# Side-chain swaps in a minibinder against a Sphingomonas OmpR family regulator

A phenylalanine on one of the target's helices offers a binder both an aromatic ring to pack around and a backbone to hydrogen-bond with. The target is a DNA-binding response regulator of the OmpR family from Sphingomonas, possibly just one domain of it, and the binder is an 80-residue helical minibinder. All structures and effects here come from a predictive model rather than from measurement, and real binding may differ.

Target sequence: MAHIIVADDDDIWGELVCDALRAAGHTAGALTDSRDALRAIKARRPDLVVLDCSMPELSGVLLLQELRKSPQLFDLPVLMLTGRRNDQDVQLAYFAGCNDYLKKPCDPEEVVYRVQRLLEKFPPAVAPIRRVAPGSFGRRAPGR

Starting binder: PPLGTDEPMTPEDMEEGMRIFQEHNERMTALKGDPNFEAEAARVMAELAEALSRFNAEFVRRAMESMEVLMNAVREARAQ

In silico complex, binder last:
């Protein structure tokens, strides 16, 4: 079971993908705004991101570039969904650092298959568990 | 002289170049725990440049820039 974020400005398609991922035993949530998706990823690292690059106000390519330059997220697996038969979109996805791509239109079942292949290659990372040990004072971030 | 040619990428070159880039991307990512990070990262950069040298110069430049960004992120992660 993995925690997956789907970023796609097509809310109907995004929910279909999330439904298919949930049927496969994963948790999944869809976001239609790339900036919201980046914020959610930073707030709680998922195990994988499905990221659409078609018709974005803020490019999914830019989102992926932000992930790859982050010391906390550079290794986050990303499946890119690209527009129709546009080879330039595939190039941009690879240069941004995607782990795999899939051309739209595609079946949600094929998305699930590619997601599961990626999770085999890049198993879910064990998130650090915040220790709640008595006497261990977390470095309190100093207030200013 | 700069790396790469001024010839357009063929579809076959595009596929191979992207595969080469992805392989080196994975190698760079794996260096996070390597005690010889700086030497090994420089080797990944040099090997990528050589492997892509026959491809279009713009493709090579963008690939090298993307790899440098990744290298810096890994370096920063190591420093905590």

That phenylalanine is target F95. Binder helix 3 surrounds it with F59, R62 and A63, while S66 hydrogen-bonds to its backbone. The same helix continues across target K69 and the loop residues P71 and F74. Binder helix 1 runs from target V90, Q91 and Y94, past the C98 and N99 backbone, to K121, F122, F74 and D75.

Each candidate is made from the incumbent, the best design so far, and compared with it.

## Q22E + A77W

Q22E + A77W underperforms the starting design in silico. In helix 1, binder Q22 lies against target Y94 and hydrogen-bonds to the backbone of C98 and N99, whereas E22 only grazes them. Glutamate lacks the amide's hydrogen-bond donor, which may explain the loss. In helix 3, W77 keeps alanine's contact with target P71 and adds F74, and binder K32 gains a salt bridge to target D75. Despite these additions, neither swap is kept.

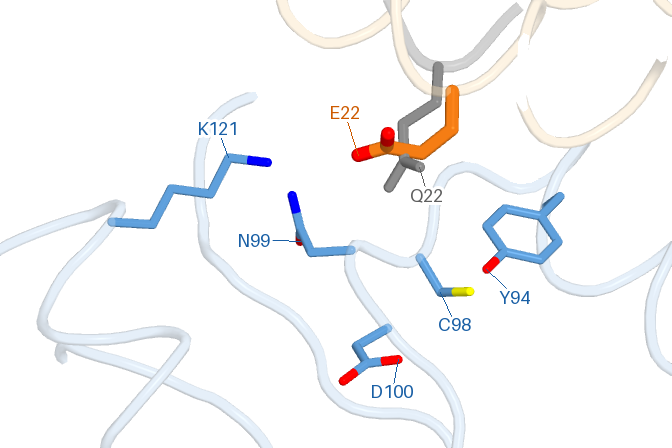
Q22E beside target Y94, C98 and N99, with the old side chain gray, the new one orange and target residues blue. Only one of the repeated predictions is pictured each time, with dashes for its possible hydrogen bonds; the text follows the consensus of the predictions, so the two can differ.

## Q22F + E76D

The pair Q22F + E76D is expected to hurt. Binder F22 rests on target C98, N99 and D100, but gives up Y94 and cannot make glutamine's hydrogen bonds. D76 meets target P71 as glutamate does, while binder A63 loses target F95. Trading a polar fit for plain bulk at position 22 is a plausible cause, though the swaps are not separated. The starting design stays.

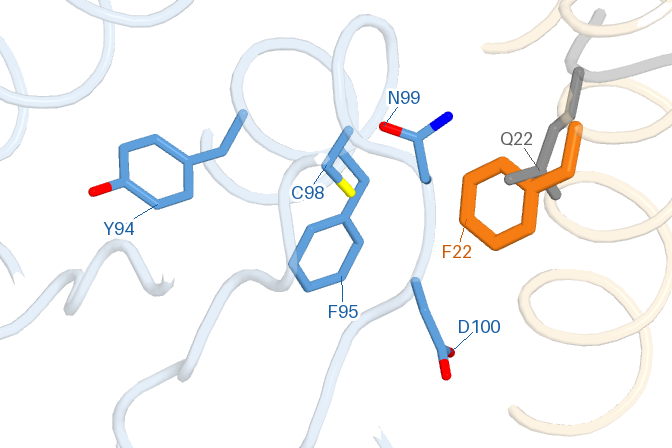
Q22F among target Y94, F95, C98, N99 and D100.

## E26Y + V69L

With E26Y + V69L, the candidate underperforms in silico and is dropped. Binder E26, in helix 1, forms a salt bridge with target K121 and leans on F122. Tyrosine retains F122 but has no charge to offer the lysine. In helix 3, valine and leucine at position 69 both touch target K69, so the missing ion pair is the likelier cost.

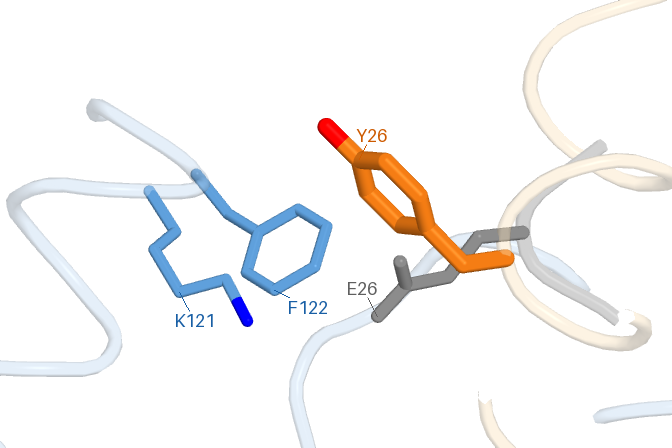
E26Y with target K121 and F122.

## M14V + N25T

M14V + N25T makes little predicted difference. Both swaps are in binder helix 1. The shorter V14 still reaches target Q91, and T25 gives up only asparagine's glancing contact with target G97. Little changes at the interface, and the starting design remains the incumbent.

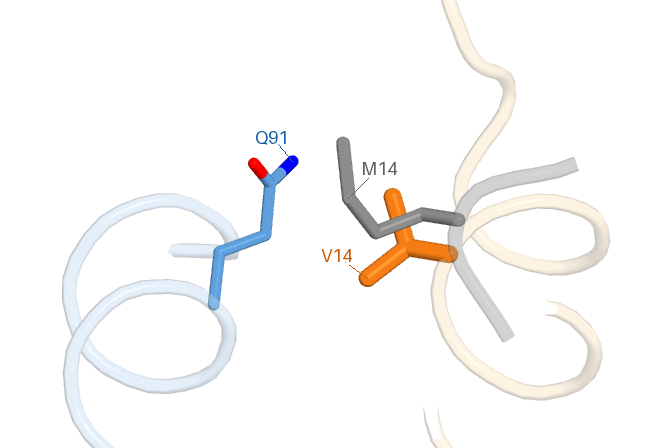
M14V next to target Q91.

## A42D + M71Y

A42D + M71Y outperforms the starting design in silico and becomes the incumbent. Neither binder position 42, in helix 2, nor position 71, in helix 3, has a lasting contact with the target before or after. An effect on the binder's own fold is possible, but the contacts do not explain the gain.

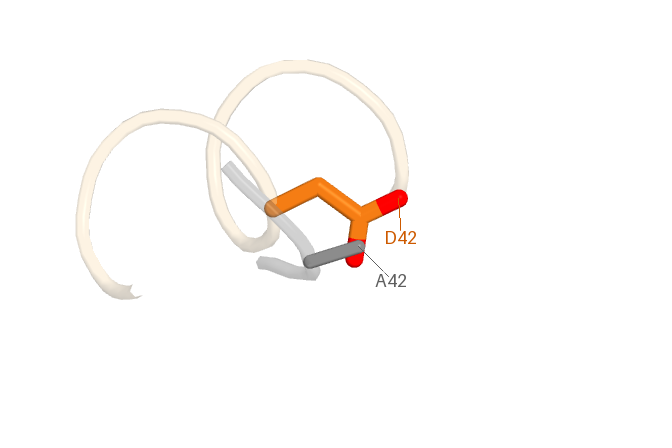
A42D on the binder, with no target residue near enough to draw.

## M14Y + E26H + A73Q

Together, M14Y + E26H + A73Q are expected to hurt badly. In the incumbent, binder M14 touches target Q91, E26 pairs with target K121, and A73 sits against target K69 and F74. The candidate cannot be placed reliably on the target, so its contacts are unknown. Losing the negative charge or crowding the site with larger residues could each contribute. All three swaps are discarded.

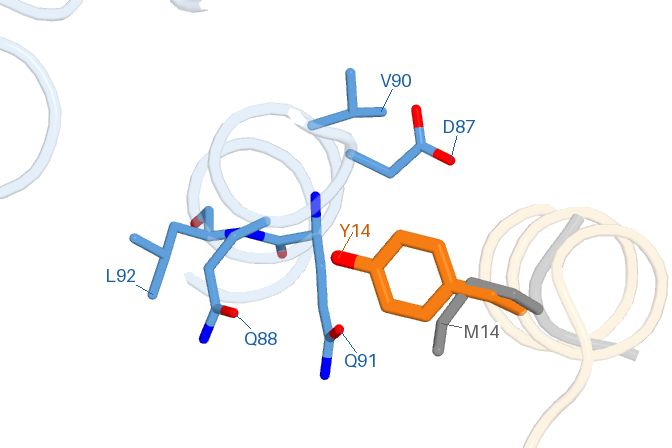
M14Y laid onto the earlier design's pose, near target D87, Q88, V90, Q91 and L92.

## Q22N + R62L

The candidate carrying Q22N + R62L underperforms in silico. Binder Q22 packs against target Y94 and N99 in the incumbent, while asparagine, one methylene shorter, only brushes C98. Binder L62 contacts target A93 in place of the F95 that arginine covers. Binder T29 picks up target D75, but the reduced coverage of two neighboring aromatics may matter more. The incumbent holds.

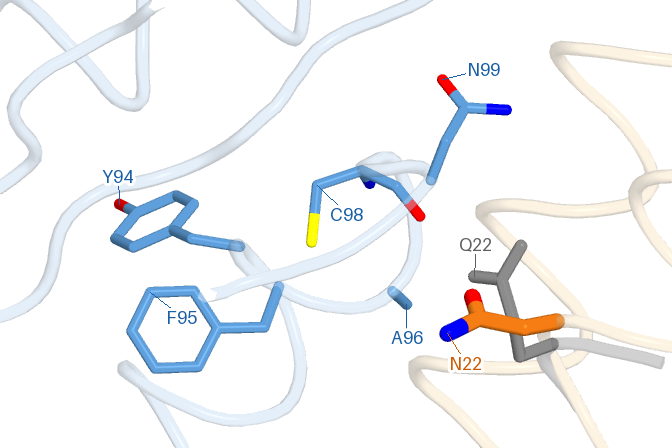
Q22N with target Y94, F95, A96, C98 and N99.

## E26V + E76H + A77D

E26V + E76H + A77D underperforms by a wide margin in silico and is set aside. The model finds no dependable binding arrangement, leaving only the old contacts as clues. Valine cannot replace binder E26's salt bridge to target K121. Aspartate puts a charge where binder A77 meets the nonpolar rings of target P71 and F74, and H76 alters another contact with P71. Any of these could share the blame.

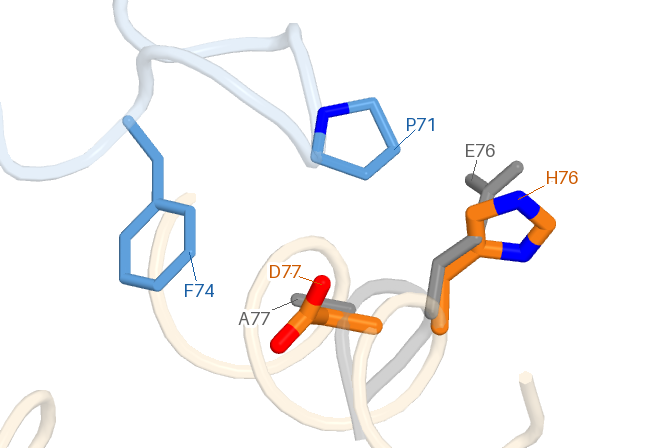
A77D and E76H beside target P71 and F74.

## P1N + N25Q

P1N + N25Q is expected to help, and both swaps are carried forward. Binder N25 only skims target Y94 and G97, but Q25 packs against G97 and hydrogen-bonds to its backbone. Glycine leaves its backbone accessible, and the extra methylene plausibly brings the amide within reach. Binder F59 also gains packing with target Q91, and S66 with target F95. Position 1 has no stable target contact in either form, which points to Q25 without proving its role.

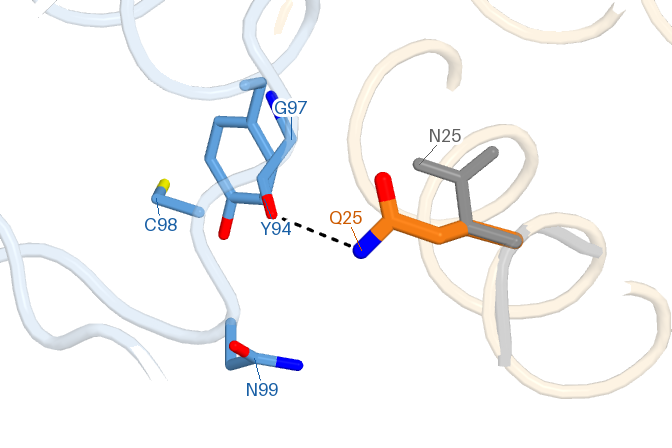
N25Q among target Y94, G97, C98 and N99.

## M18Y + Q22N + Q25R

In silico, M18Y + Q22N + Q25R runs about level with the incumbent, which stays. Binder M18, in helix 1, covers target V90, Q91 and Y94. Tyrosine keeps only Y94 of these, but reaches C98 and hydrogen-bonds to its backbone. Binder N22 loses glutamine's packing with target Y94 and its bond to N99. R25 preserves the bond to target G97 while bringing a positive charge near target R68. The recently gained packing by binder F59 and S66 disappears. The new bond from Y18 may offset these losses.

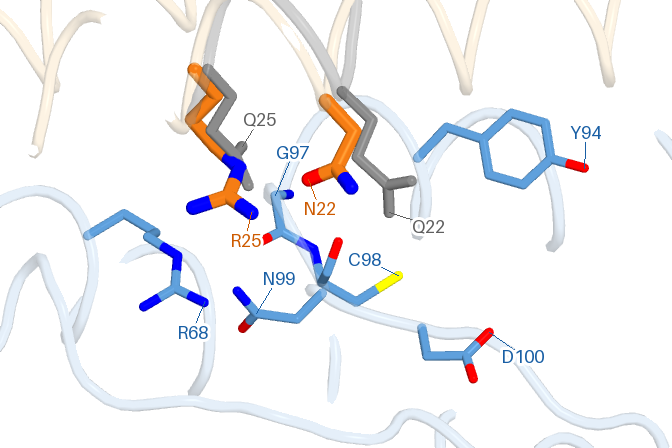
Q25R and Q22N with target R68, Y94, G97, C98 and N99.

## M14Q + E76M

No clear change is expected from M14Q + E76M, and neither swap is adopted. Binder Q14 makes only faint contact with target D87 and Q91, where methionine packs against Q91. M76 rests on target P71 just as glutamate does. Both positions seem to have some latitude, unless opposing effects cancel.

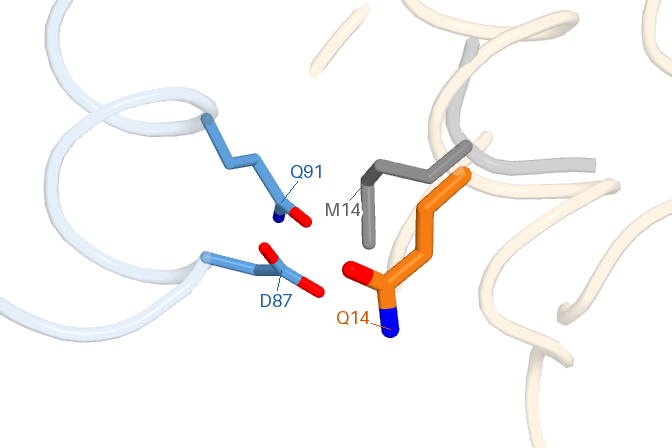
M14Q near target D87 and Q91.

## F21T + A73L + E76Y

The combination F21T + A73L + E76Y is expected to hurt severely and is not kept. Its placement on the target is too uncertain to read contacts from. In the incumbent, binder F21 in helix 1 lies against target Y94 and F95, an aromatic surface that threonine is probably too small to cover. Leucine may also crowd target K69 and F74 where binder A73 fits, and Y76 adds bulk at a position facing target P71. The individual effects remain unresolved.

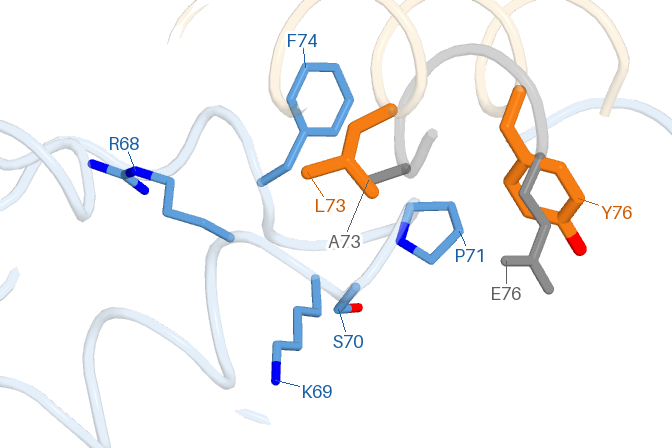
A73L and E76Y alongside target R68, K69, S70, P71 and F74.

## F21N + T29L + A77M

F21N + T29L + A77M greatly underperforms the incumbent in silico. The small, polar N21 hardly reaches target Y94 and F95, and binder Q25 loses both its packing and its hydrogen bond at target G97. Binder L29 keeps target F74, M77 keeps P71 and F74, and K32 gains a salt bridge to target D75. Because the other two swaps preserve their contacts, removal of the F21 ring is the leading suspect. The incumbent is unchanged.

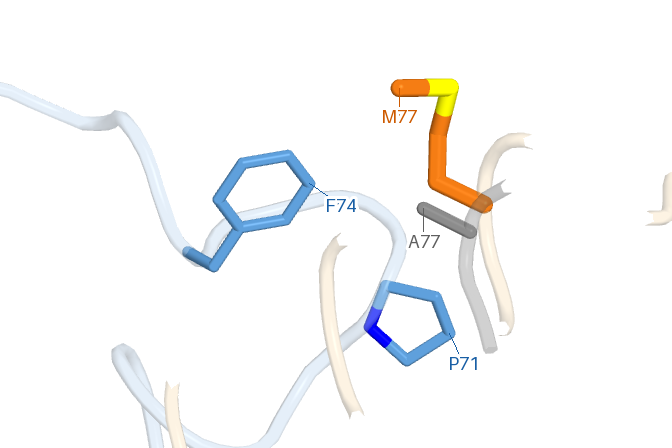
A77M with target P71 and F74.

## K32M + E76M + Q80L

Swapping in K32M + E76M + Q80L is expected to hurt, so the incumbent stands. Binder M32, in helix 1, still touches target F74, and M76 still touches P71. The terminal L80, like glutamine, only grazes target P71 and Q72. Three polar side chains become hydrophobic without finding new partners, but the contacts give no clear reason for the decline.

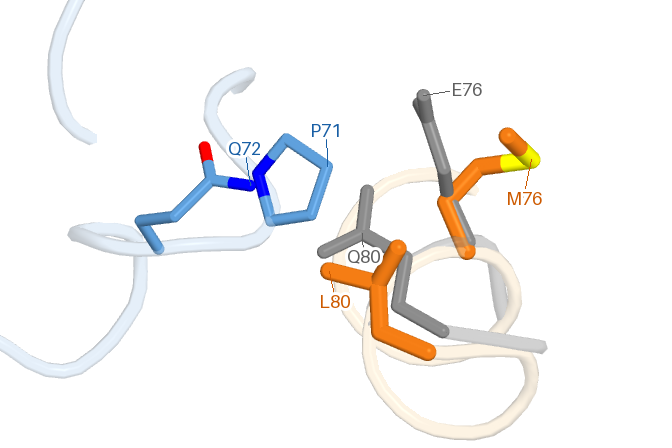
Q80L and E76M near target P71 and Q72.

## V69D + A73T + Q80W

V69D + A73T + Q80W underperforms in silico and goes no further. Binder V69 packs against target K69, whereas aspartate forms no steady contact despite its complementary charge. Lysine has a long hydrocarbon stem, and a nonpolar neighbor may suit it better here. Binder T73 keeps target K69 and F74 and adds a hydrogen bond to the R68 backbone, while W80 loses even the light contact with target P71 and Q72.

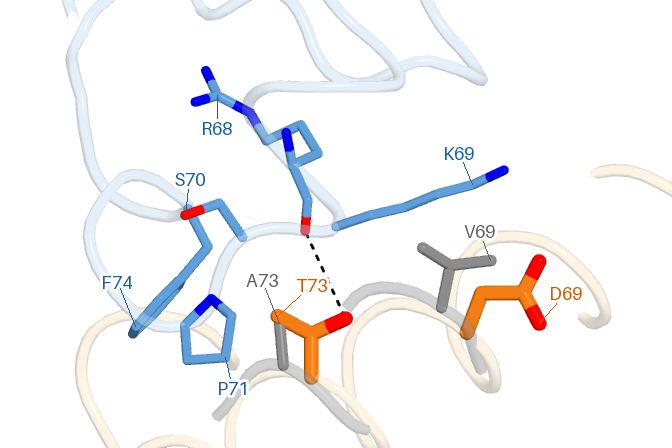
A73T and V69D with target R68, K69, S70, P71 and F74.

## L3V + M18L + T29I

With L3V + M18L + T29I, the candidate outperforms the incumbent in silico and replaces it. Binder L18 retains target V90, Q91 and Y94 and adds F95. I29 exchanges threonine's hydroxyl for more hydrocarbon beside target F74 and also touches D75. Position 3, in the binder's opening loop, has no persistent target contact either way. Closer nonpolar packing around the two target phenylalanines is a reasonable explanation, although no swap is tested alone.

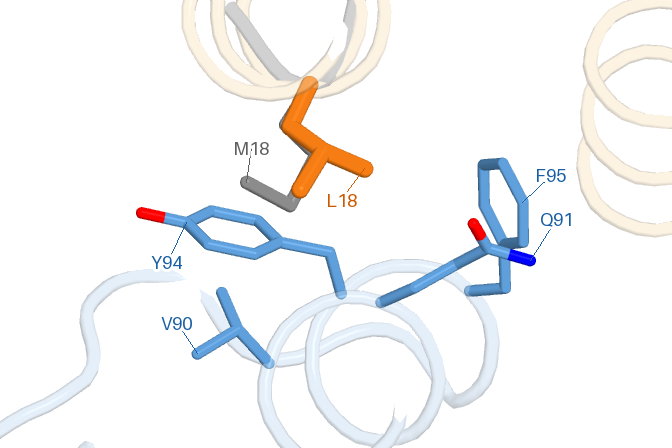
M18L among target V90, Q91, Y94 and F95.

## P1N + L3V + M18L + N25Q + T29I + A42D + M71Y

The best design overall carries these seven swaps. It far outperforms the starting design in silico, and its interface is predicted with confidence.

Final binder: NPVGTDEPMTPEDMEEGLRIFQEHQERMIALKGDPNFEAEADRVMAELAEALSRFNAEFVRRAMESMEVLYNAVREARAQ

In its modelled complex, binder Q22 hydrogen-bonds to the backbone of target N99, Q25 to that of G97 and C98, and S66 to that of F95. Binder Q80 also forms a hydrogen bond with target Q72.

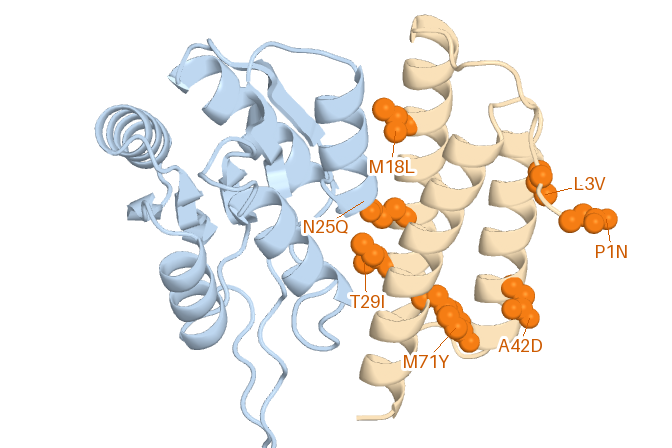
The whole final complex, with the target pale blue, the binder pale orange and side chains that differ from the start as orange spheres.

## What this target wants from a binder

The predictions favor nonpolar cover for the target's aromatic residues. Binder F21 and L18 lie over target Y94 and F95, with F59, R62, A63 and S66 also around F95, while I29 joins K32, L70 and V74 at target F74. For the target backbone from G97 to N99, they favor hydrogen-bond donors with enough reach, supplied by glutamines at binder positions 22 and 25. They also favor glutamate at 26 opposite target K121, a nonpolar residue at 69 against target K69, and alanines at 73 and 77. Binder positions 14 and 76 appear more tolerant.

The changes to avoid, on these predictions, are a small polar residue at binder position 21, loss of the acid at 26, and aspartate at 69 or 77. Replacing Q22 or enlarging A73 or A77 never appears in an improved candidate. Because every candidate combines swaps, these preferences for single positions remain inferences.